# Changing a minibinder against a Streptomyces chorismate lyase

The surface this binder covers is a stretch of β-strands and the loops around them on chorismate lyase from Streptomyces sp. NL15-2K. Arginine and histidine side chains project from the strands, and the loops are rich in proline. The binder is a helical protein of 68 residues.

Target sequence: MHSVKQSDSASRFVRLLTGFDGNVTNLLEQIVGAPIQVVDVRQHDIPLPAKSVLYDHGNRTALRRDAVLMSQTGLRLATARSHLALARLPPEVQGALRCGTQPIGRILTRHRLEVFREVVRCRLLAPTPGDADPPSHSDDDPVVERVSQVWRDERPVMEITELFTRICLGLL

Starting binder: SEARRFIESLSEEELEIFNDMFSFNYPSVFGGPSREQLIRLAESDDDEISELFDENIRDFREYLRENR

The predicted pose of the binder on its target:
Amino acid sequence: MHSVKQSDSASRFVRLLTGFDGNVTNLLEQIVGAPIQVVDVRQHDIPLPAKSVLYDHGNRTALRRDAVLMSQTGLRLATARSHLALARLPPEVQGALRCGTQPIGRILTRHRLEVFREVVRCRLLAPTPGDADPPSHSDDDPVVERVSQVWRDERPVMEITELFTRICLGLL
Amino acid sequence: SEARRFIESLSEEELEIFNDMFSFNYPSVFGGPSREQLIRLAESDDDEISELFDENIRDFREYLRENR
């Protein structure tokens, strides 16, 4: 019975996220009923895999931005991993993104950047064979993956992967 | 396995680059898989994981070729 209830809740969350093309931080704030903190922000340039939607001959690197979305009480709700094709963005937006002090969604809104957002995939994650560690049963385990892309002028400018934790799912 | 030996051969600096590239297409927590987690994944029986390793090893070798 509990297993079925968790599966129904997880499936409902996946359906919600599949149809949601907005600000995930704001969504989580509505779910929690309180402000969400963006913490542990790390950024650096990386090489792009050849299969990346962002890859092309003139742009083989991206800015990788990792962040944790956390409740004010310390619940780790999600991680966000973003790859940014900065060269395809206006210089002022590039500068703001490199500063790394603001959520990506706010930067886009503040600069009124016209973009098309698309959810590419949203799915339940199977337990990862390499992550099992008895007796470790981390509430930080990712259980839902969402991948979205941001497009400008018919070229991809960002790809964002969000991993939602078991704790996050449990709040629904 | 060949993927396991490849992972074991990477310097810490090479591992960080490989992790960034591998994590692009593999769900993981912040910071990507550790060397130990990568080895466990490389030893799994999962065909999708095996294909990811083959692709990412190829991409990593091409990256090294192009940059040195």
């Amino acid at each position: 019975m509990h297993s079925v209830k968790q599966s129904d809740s997880a499936s409902r969350f996946v359906r919600l996220l599949t149809g949601f093309d907005g600000n995930v931080t704001n969504l989580l704030e509505q779910i929690v009923g309180a402000p969400i903190q963006v913490v542990d922000v790390r950024q650096h340039d990386i090489p792009l895999p050849a299969k990346s939607v962002l890859y092309d001959h003139g742009n083989r690197t991206a800015l990788r931005r990792d962040a944790v979305l956390m409740s004010q009480t310390g619940l780790r709700l999600a991680t966000a991993r973003s790859h940014l094709a900065l060269a395809r963005l206006p210089p002022e937006v590039q500068g703001a993104l490199r500063c790394g002090t603001q959520p990506i969604g706010r930067i886009l809104t503040r600069h009124r950047l016209e973009v098309f957002r698309e959810v590419v995939r949203c799915r339940l994650l199977a337990p990862t064979p390499g992550d099992a560690d008895p007796p470790s049963h981390s509430d930080d385990d990712p259980v839902v993956e969402r991948v979205s892309q941001v497009w400008r002028d018919e070229r991809p400018v960002m790809e964002i992967t969000e991993l939602f934790t078991r704790i996050c799912l449990g709040l629904l | 396995s060949e993927a396991r030996r490849f992972i074991e051969s990477l310097s810490e600096e090479e591992l960080e680059i490989f992790n960034d590239m591998f994590s692009f297409n593999y769900p993981s927590v912040f910071g990507g898989p550790s060397r130990e987690q990568l080895i466990r994944l490389a030893e799994s029986d999962d065909d999708e994981i095996s294909e990811l390793f083959d692709e990412n090893i190829r991409d990593f070798r091409e990256y090294l070729r192009e940059n040195r």

All structures and effects described here come from computation, and none from experiment. Each mutant is compared with the incumbent, the best design up to that point. Changed residues always belong to the binder.

## Glutamine in place of Ser28, leucine in place of Val29, histidine in place of Leu41

Ser28 and Val29 lie in the loop after helix 2, and Leu41 in helix 3. The starting binder has no reliable placement on the target, so their contacts are unknown.

Predicted binding is stronger, and this mutant becomes the incumbent. The Gln28 backbone hydrogen-bonds to target Arg81. Leu29 makes a backbone hydrogen bond to target Thr79 and rests against Thr79, Asp140, Pro142 and Thr165, while His41 finds no lasting partner. The loop probably supplies a foothold, though no single change can be credited.

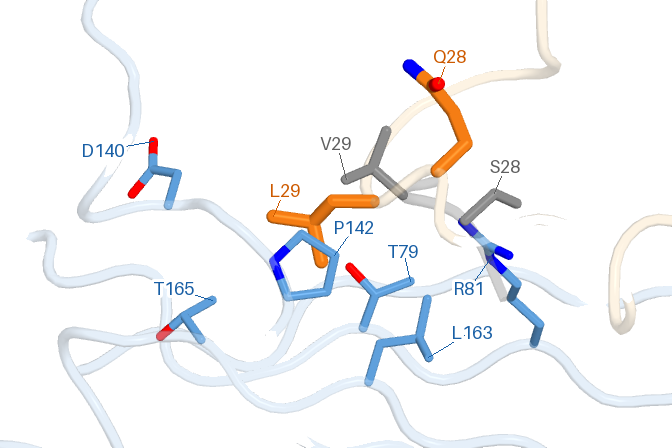
Leucine in place of Val29 and glutamine in place of Ser28 near target Thr79, Arg81 and Pro142, with old side chains gray, new ones orange and target residues blue. These views use one predicted model apiece and draw its polar contacts as dashes; the description keeps to bonds found in a majority of the models.

## Serine in place of Asp20, isoleucine in place of Gly31, valine in place of Glu66

Asp20, in helix 2, hydrogen-bonds to target His44, lies against Ile46 and makes a backbone hydrogen bond to Arg64. Loop residue Gly31 grazes target Arg42, and Glu66 in helix 4 forms a salt bridge with target Arg60.

Predicted binding is far weaker, and the binder can no longer be placed reliably. Removing carboxylates from a basic surface is a plausible cause, as is stiffening the loop.

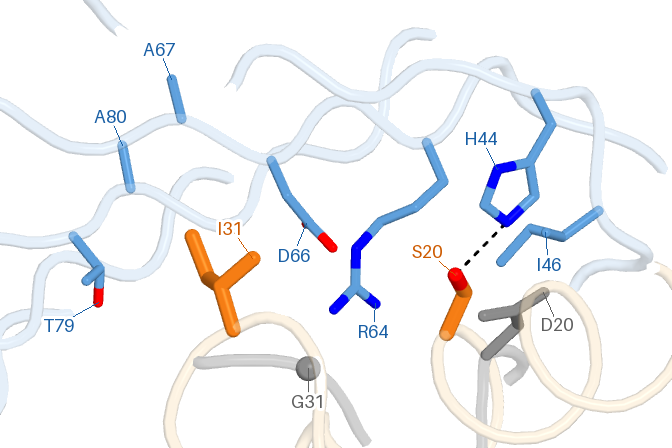
Serine in place of Asp20 and isoleucine in place of Gly31, with target His44, Ile46, Arg64 and Thr79.

## Isoleucine in place of Ser23, glycine in place of Phe30, valine in place of Glu55

Ser23 in helix 2 hydrogen-bonds to target Arg64 and, through its backbone, to Arg81. Phe30 in the loop leans on target Val68 and Arg76. Glu55 in helix 4 pairs with target Lys51.

The mutant underperforms badly in silico and has no dependable pose. It gives up a hydroxyl, a ring and a charge together, and any of these losses could matter.

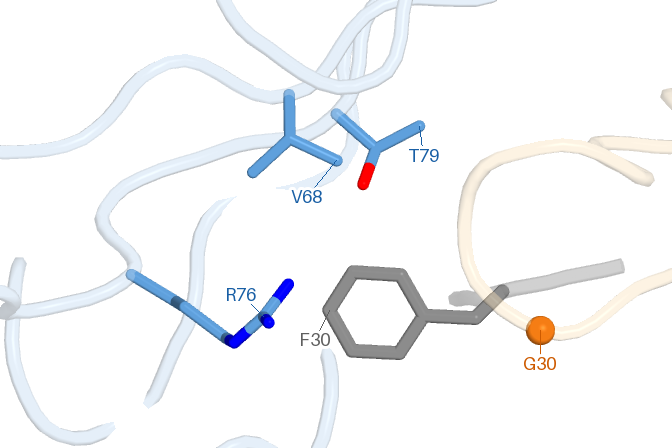
Glycine in place of Phe30, overlaid on the earlier pose beside target Val68, Arg76 and Thr79.

## Asparagine in place of Phe24, lysine in place of Arg40

Phe24 in helix 2 sits against target His83, and Arg40 in helix 3 forms a salt bridge with target Asp131.

The pair is predicted to destabilize the complex, and the placement becomes uncertain. Lysine preserves the charge, so suspicion falls mainly on the loss of nonpolar surface at position 24.

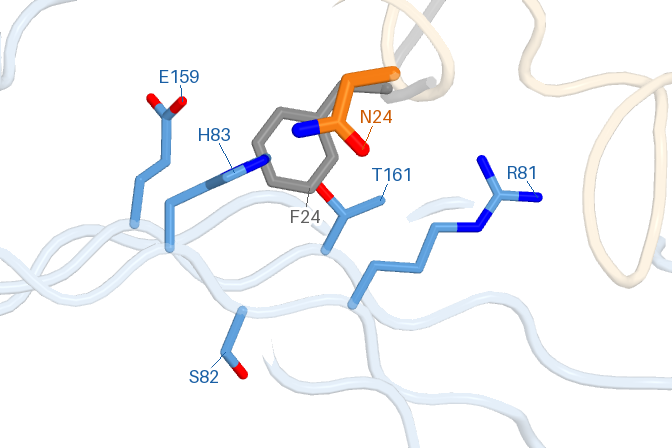
Asparagine in place of Phe24 near target His83, Glu159 and Thr161.

## Asparagine in place of Leu29

Leu29 ties the loop to target Thr79 through its backbone and also touches Asp140, Pro142 and Thr165.

Predicted binding is weaker, with no well-defined pose. This lone change shows that leucine matters in this incumbent. Asparagine is similar in size but polar, and probably pays more to shed its water.

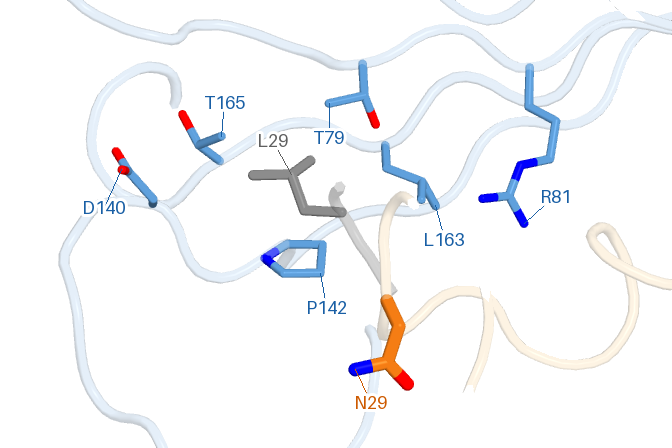
Asparagine in place of Leu29 among target Thr79, Asp140, Pro142 and Thr165.

## Glycine in place of Asn19, tyrosine in place of Phe22, proline in place of Leu29

In helix 2, Asn19 brushes target Arg64 and Phe22 rests on target Pro49. Leu29 holds the loop against target Thr79 and Pro142.

This mutant underperforms in silico and fails to settle on the target. Proline restricts the backbone and lacks an amide hydrogen, while glycine tends to loosen a helix, so either could be responsible.

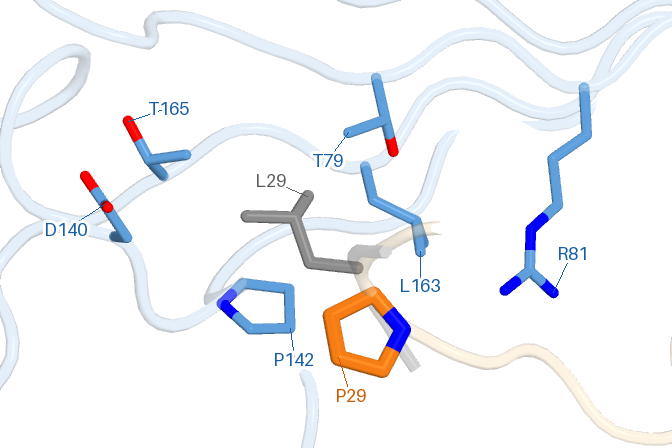
Proline in place of Leu29 near target Thr79, Arg81 and Pro142.

## Leucine in place of His41, glutamate in place of Asp59

His41 in helix 3 has no persistent target contact, and Asp59 in helix 4 only skims target Lys51.

Predicted binding is weaker and the pose is unreliable. Such sparse contacts do not explain the result.

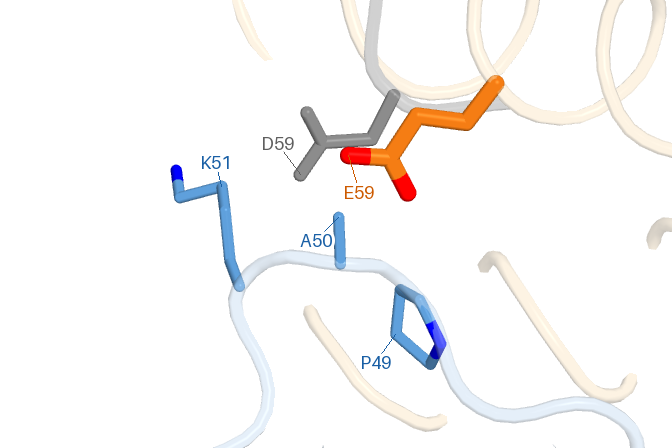
Glutamate in place of Asp59 beside target Pro49, Ala50 and Lys51.

## Methionine in place of Ile17, lysine in place of Arg40

Ile17 in helix 2 lies on target Pro47, and Arg40 pairs with target Asp131.

Predicted binding is essentially unchanged, so the incumbent stays. Met17 reaches target Ile46 as well as Pro47, and binder Glu16 gains a salt bridge with target Arg42. Lys40 has no stable partner, and Leu29 leaves target Thr79. Gains and losses may cancel, and the Asp131 salt bridge appears dispensable here.

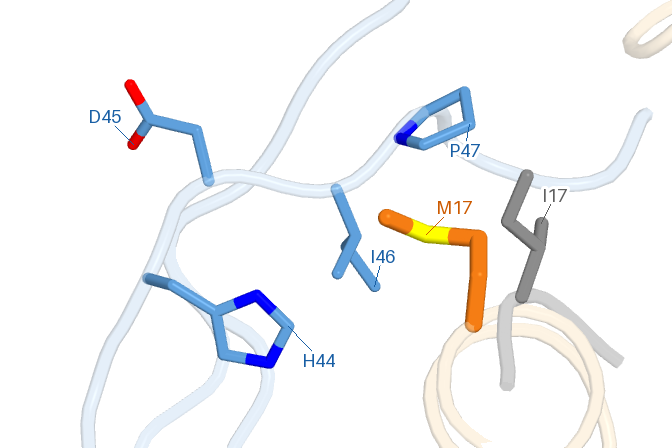
Methionine in place of Ile17 next to target Ile46 and Pro47.

## Aspartate in place of Gly32

Gly32, in the loop, makes no consistent contact with the target.

The change is predicted to stabilize the complex and is carried forward. Asp32 forms a salt bridge with target Arg64. The binder shifts, bringing Phe30 onto target Thr79 and Ala80, while Asp20 and Ser23 give up hydrogen bonds to target Arg64. Offering that arginine a new opposite charge is the likely benefit.

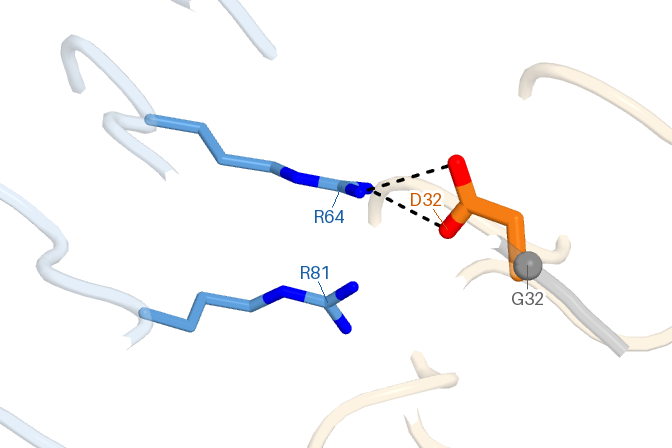
Aspartate in place of Gly32 with target Arg64 and Arg81.

## Aspartate in place of Gly31

The neighboring loop glycine makes only glancing contact with target Arg81.

In silico the mutant performs about as well as the incumbent, which is retained. Asp31 remains at the fringe of target Arg81, although the Phe30 backbone gains a hydrogen bond to it. An added acid seemingly needs the geometry to form an ion pair.

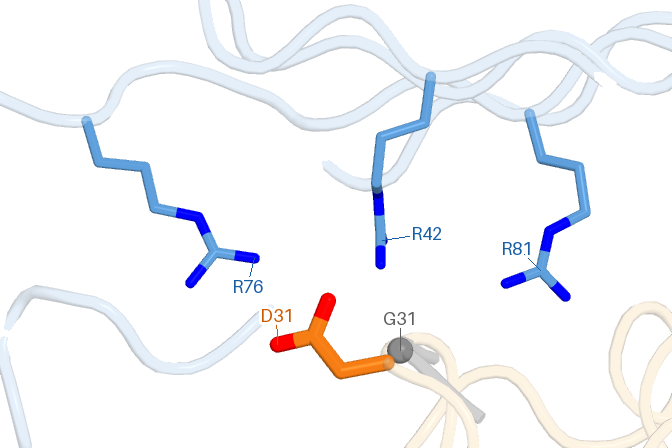
Aspartate in place of Gly31 with target Arg42, Arg76 and Arg81.

## Isoleucine in place of Phe22, valine in place of Phe30, tyrosine in place of Ile49

Phe22 touches target Pro49, and Phe30 now covers target Thr79, Ala80, Arg81 and Leu163. Ile49 in helix 4 grazes target Pro129.

Predicted binding is weaker. Ile22 and Tyr49 have no firm contacts, and Val30 only brushes target Arg81 and Pro142. The salt bridge from Asp32 to target Arg64 also disappears. Lost packing and the lost ion pair could both contribute.

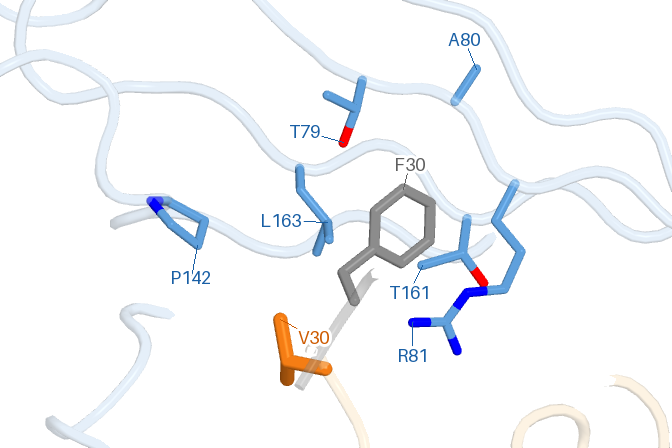
Valine in place of Phe30 near target Thr79, Arg81, Pro142 and Leu163.

## Tyrosine in place of Phe30, leucine in place of His41

Phe30 spans the target strands from Thr79 to Leu163, while His41 still lacks a partner.

The mutant outperforms in silico and takes over as incumbent. Tyr30 hydrogen-bonds to target Arg42 and the backbone of Asp40, and lies against Asp66, Ala67, Val68 and Thr79. The restored Leu41 just reaches target Pro129. The hydroxyl may suit this partly polar patch, but its effect is not isolated.

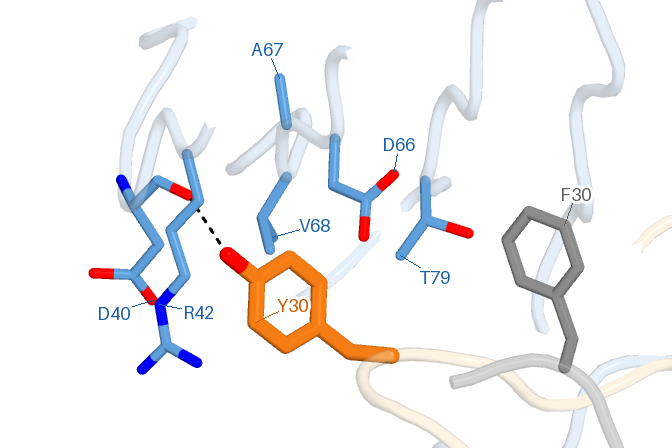
Tyrosine in place of Phe30, with the two binders superimposed, near target Asp40, Arg42, Val68 and Thr79.

## Methionine in place of Asn25

Asn25, at the end of helix 2, has no regular contact with the target.

Methionine here is predicted to destabilize the complex. It does meet target Pro49 and Lys51, but the binder shifts: Phe24 moves off target Thr161 toward Pro49 and Ser52, and Leu29 loses its backbone hydrogen bond to target Thr79. With these neighbors, the new packing apparently costs more than it returns.

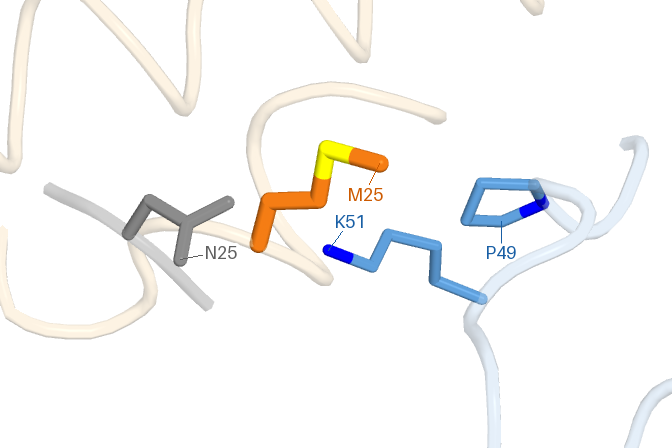
Methionine in place of Asn25 beside target Pro49 and Lys51.

## Valine in place of Phe24, serine in place of Gln28

Phe24 contacts target His83, Glu159 and Thr161. Gln28 in the loop barely reaches target Leu163.

Predicted binding is stronger, and both changes are kept. In a shifted pose, Val24 nestles against target Pro49, Ser52 and His83, and the restored Ser28 hydrogen-bonds to target Glu145. Asp59 gains a hydrogen bond to the backbone of target Ala50, while Leu29 leaves target Thr79. The smaller side chains may together let the binder seat better.

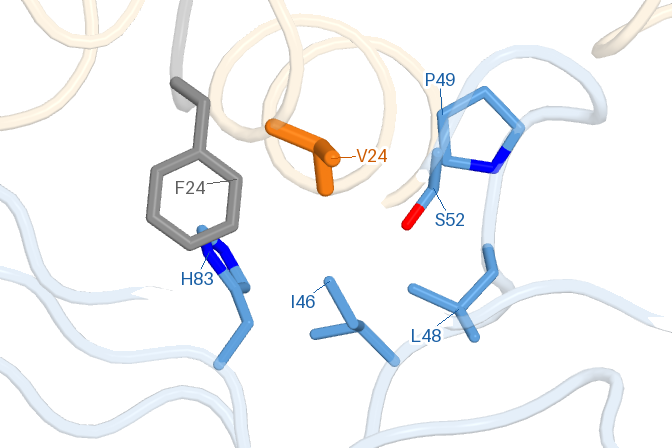
Valine in place of Phe24, with the two binders superimposed, near target Pro49, Ser52 and His83.

## Arginine in place of Glu16

Glu16 in helix 2 holds no steady contact with the target.

Predicted binding hardly moves, and the change is not adopted. Arg16 finds no partner either, which probably explains why reversing the charge is tolerated.

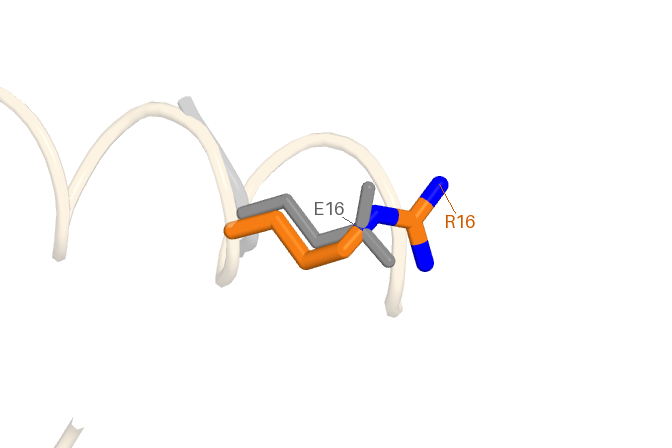
Arginine in place of Glu16, with no target residue close enough to be drawn.

## Phenylalanine in place of Tyr30, arginine in place of Ser50, phenylalanine in place of Asn56

In the current pose Tyr30 rests on target Thr79. Ser50 and Asn56, both in helix 4, have no lasting target contacts.

The combination is predicted to destabilize the complex greatly. Phe30 returns to target Thr79, Ala80, Arg81 and Leu163, and Arg50 and Phe56 stay unengaged. Gly31 loses a backbone hydrogen bond to target Arg81, and Asp59 leaves target Pro49 while pairing with Lys51. These contacts do not fully explain so large a drop.

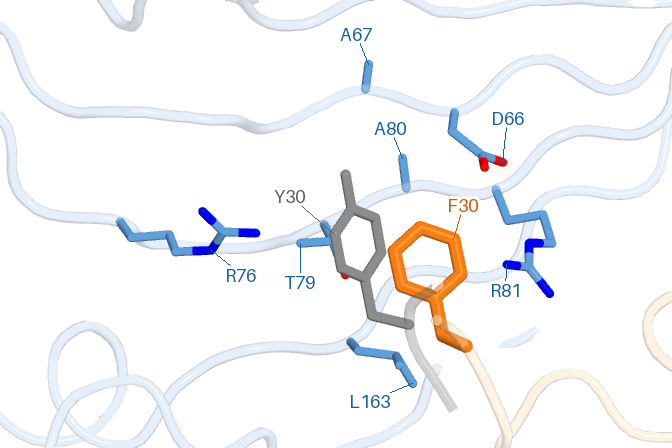
Phenylalanine in place of Tyr30 among target Thr79, Ala80, Arg81 and Leu163.

## Isoleucine in place of Val24, glutamate in place of Asp32, aspartate in place of Glu55

Val24 sits against target Pro49, Ser52 and His83. Asp32 pairs with target Arg64, and Glu55 with target Lys51.

Predicted binding is much weaker. Ile24 additionally touches target Ile46 and Leu48, and Asp55 keeps the salt bridge to target Lys51. Glu32 pairs with target Arg64 and Arg81 but approaches the like charge of Asp66. Ser28 now bonds to target Glu145 through its backbone instead. Repulsion or crowding may outweigh the added contacts.

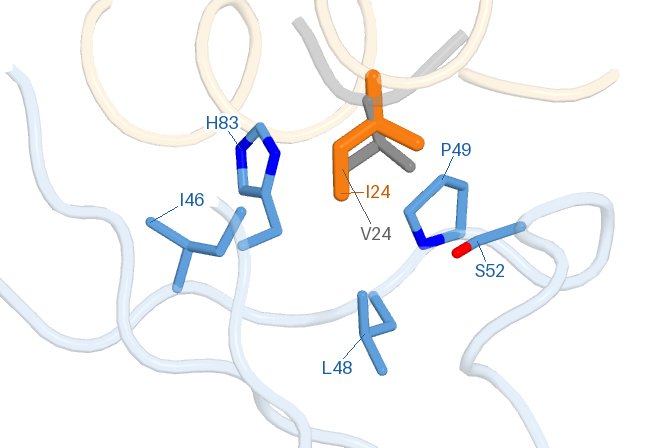
Isoleucine in place of Val24 among target Ile46, Leu48, Pro49, Ser52 and His83.

## Methionine in place of Asn25, threonine in place of Tyr30, aspartate in place of Glu55

Asn25 now skims target Pro49, Lys51 and Ser52. Tyr30 lies on target Thr79, and Glu55 pairs with target Lys51.

The mutant outperforms in silico and becomes the incumbent. Met25 settles against target Pro49, Lys51 and Ser52, and Thr30 against Thr79 and Pro142. Asp55 both lies along target Lys51 and pairs with it, although binder Arg58 comes near that like charge. Methionine may fit better beside Val24 than it did beside Phe24, but the accompanying changes could equally account for the gain.

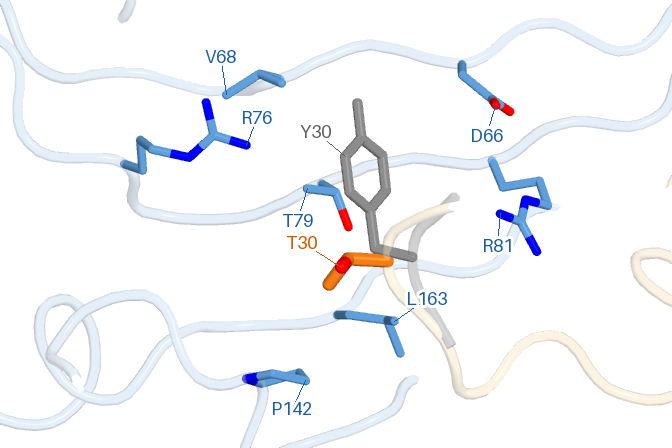
Threonine in place of Tyr30 near target Thr79, Arg81 and Pro142.

## What the predictions favor on this target

This last incumbent is the best design overall. It far outperforms the start in silico, and its interface is modelled with confidence.

Final binder: SEARRFIESLSEEELEIFNDMFSVMYPSLTGDPSREQLIRLAESDDDEISELFDDNIRDFREYLRENR

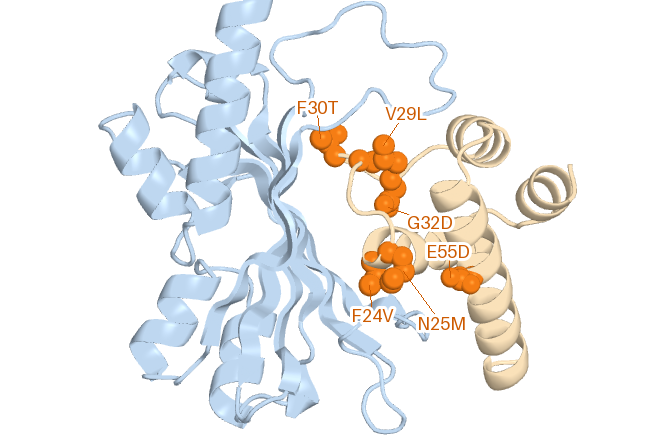
The final complex, with the target pale blue, the binder pale orange and side chains that differ from the start as orange spheres.

The predictions favor nonpolar side chains along the target segment from Pro47 to Ser52, supplied by binder Ile17, Met21, Val24, Met25 and Tyr63. Compact valine is the preferred residue at 24, and methionine at 25 depends on its context. Binder Leu41 and Ile49 help cover target Pro129.

The target's basic residues call for well-placed acids: Asp20 and Asp32 for Arg64, Asp55 for Lys51, and Glu66 for Arg60. Asp32 has the clearest support because it was tested alone. Binder Asp59 adds a hydrogen bond to the backbone of target Ala50.

Over the strands, small hydroxyl-bearing side chains are favored. Binder Ser23 bonds to target His83, Ser28 bonds to Arg123 and Glu145, and Thr30 rests on Thr79 and Pro142. The backbones of binder Leu29 and Gly31 hold target Arg81.

The predictions argue against asparagine at 29 and against stripping the paired acids. More tentatively, since these changes came in groups, they disfavor asparagine or isoleucine at 24, proline at 29, glycine or valine at 30, and a longer acid at 32 that strays toward target Asp66. Added contacts are no guarantee of stronger predicted binding when they disturb the rest of the interface.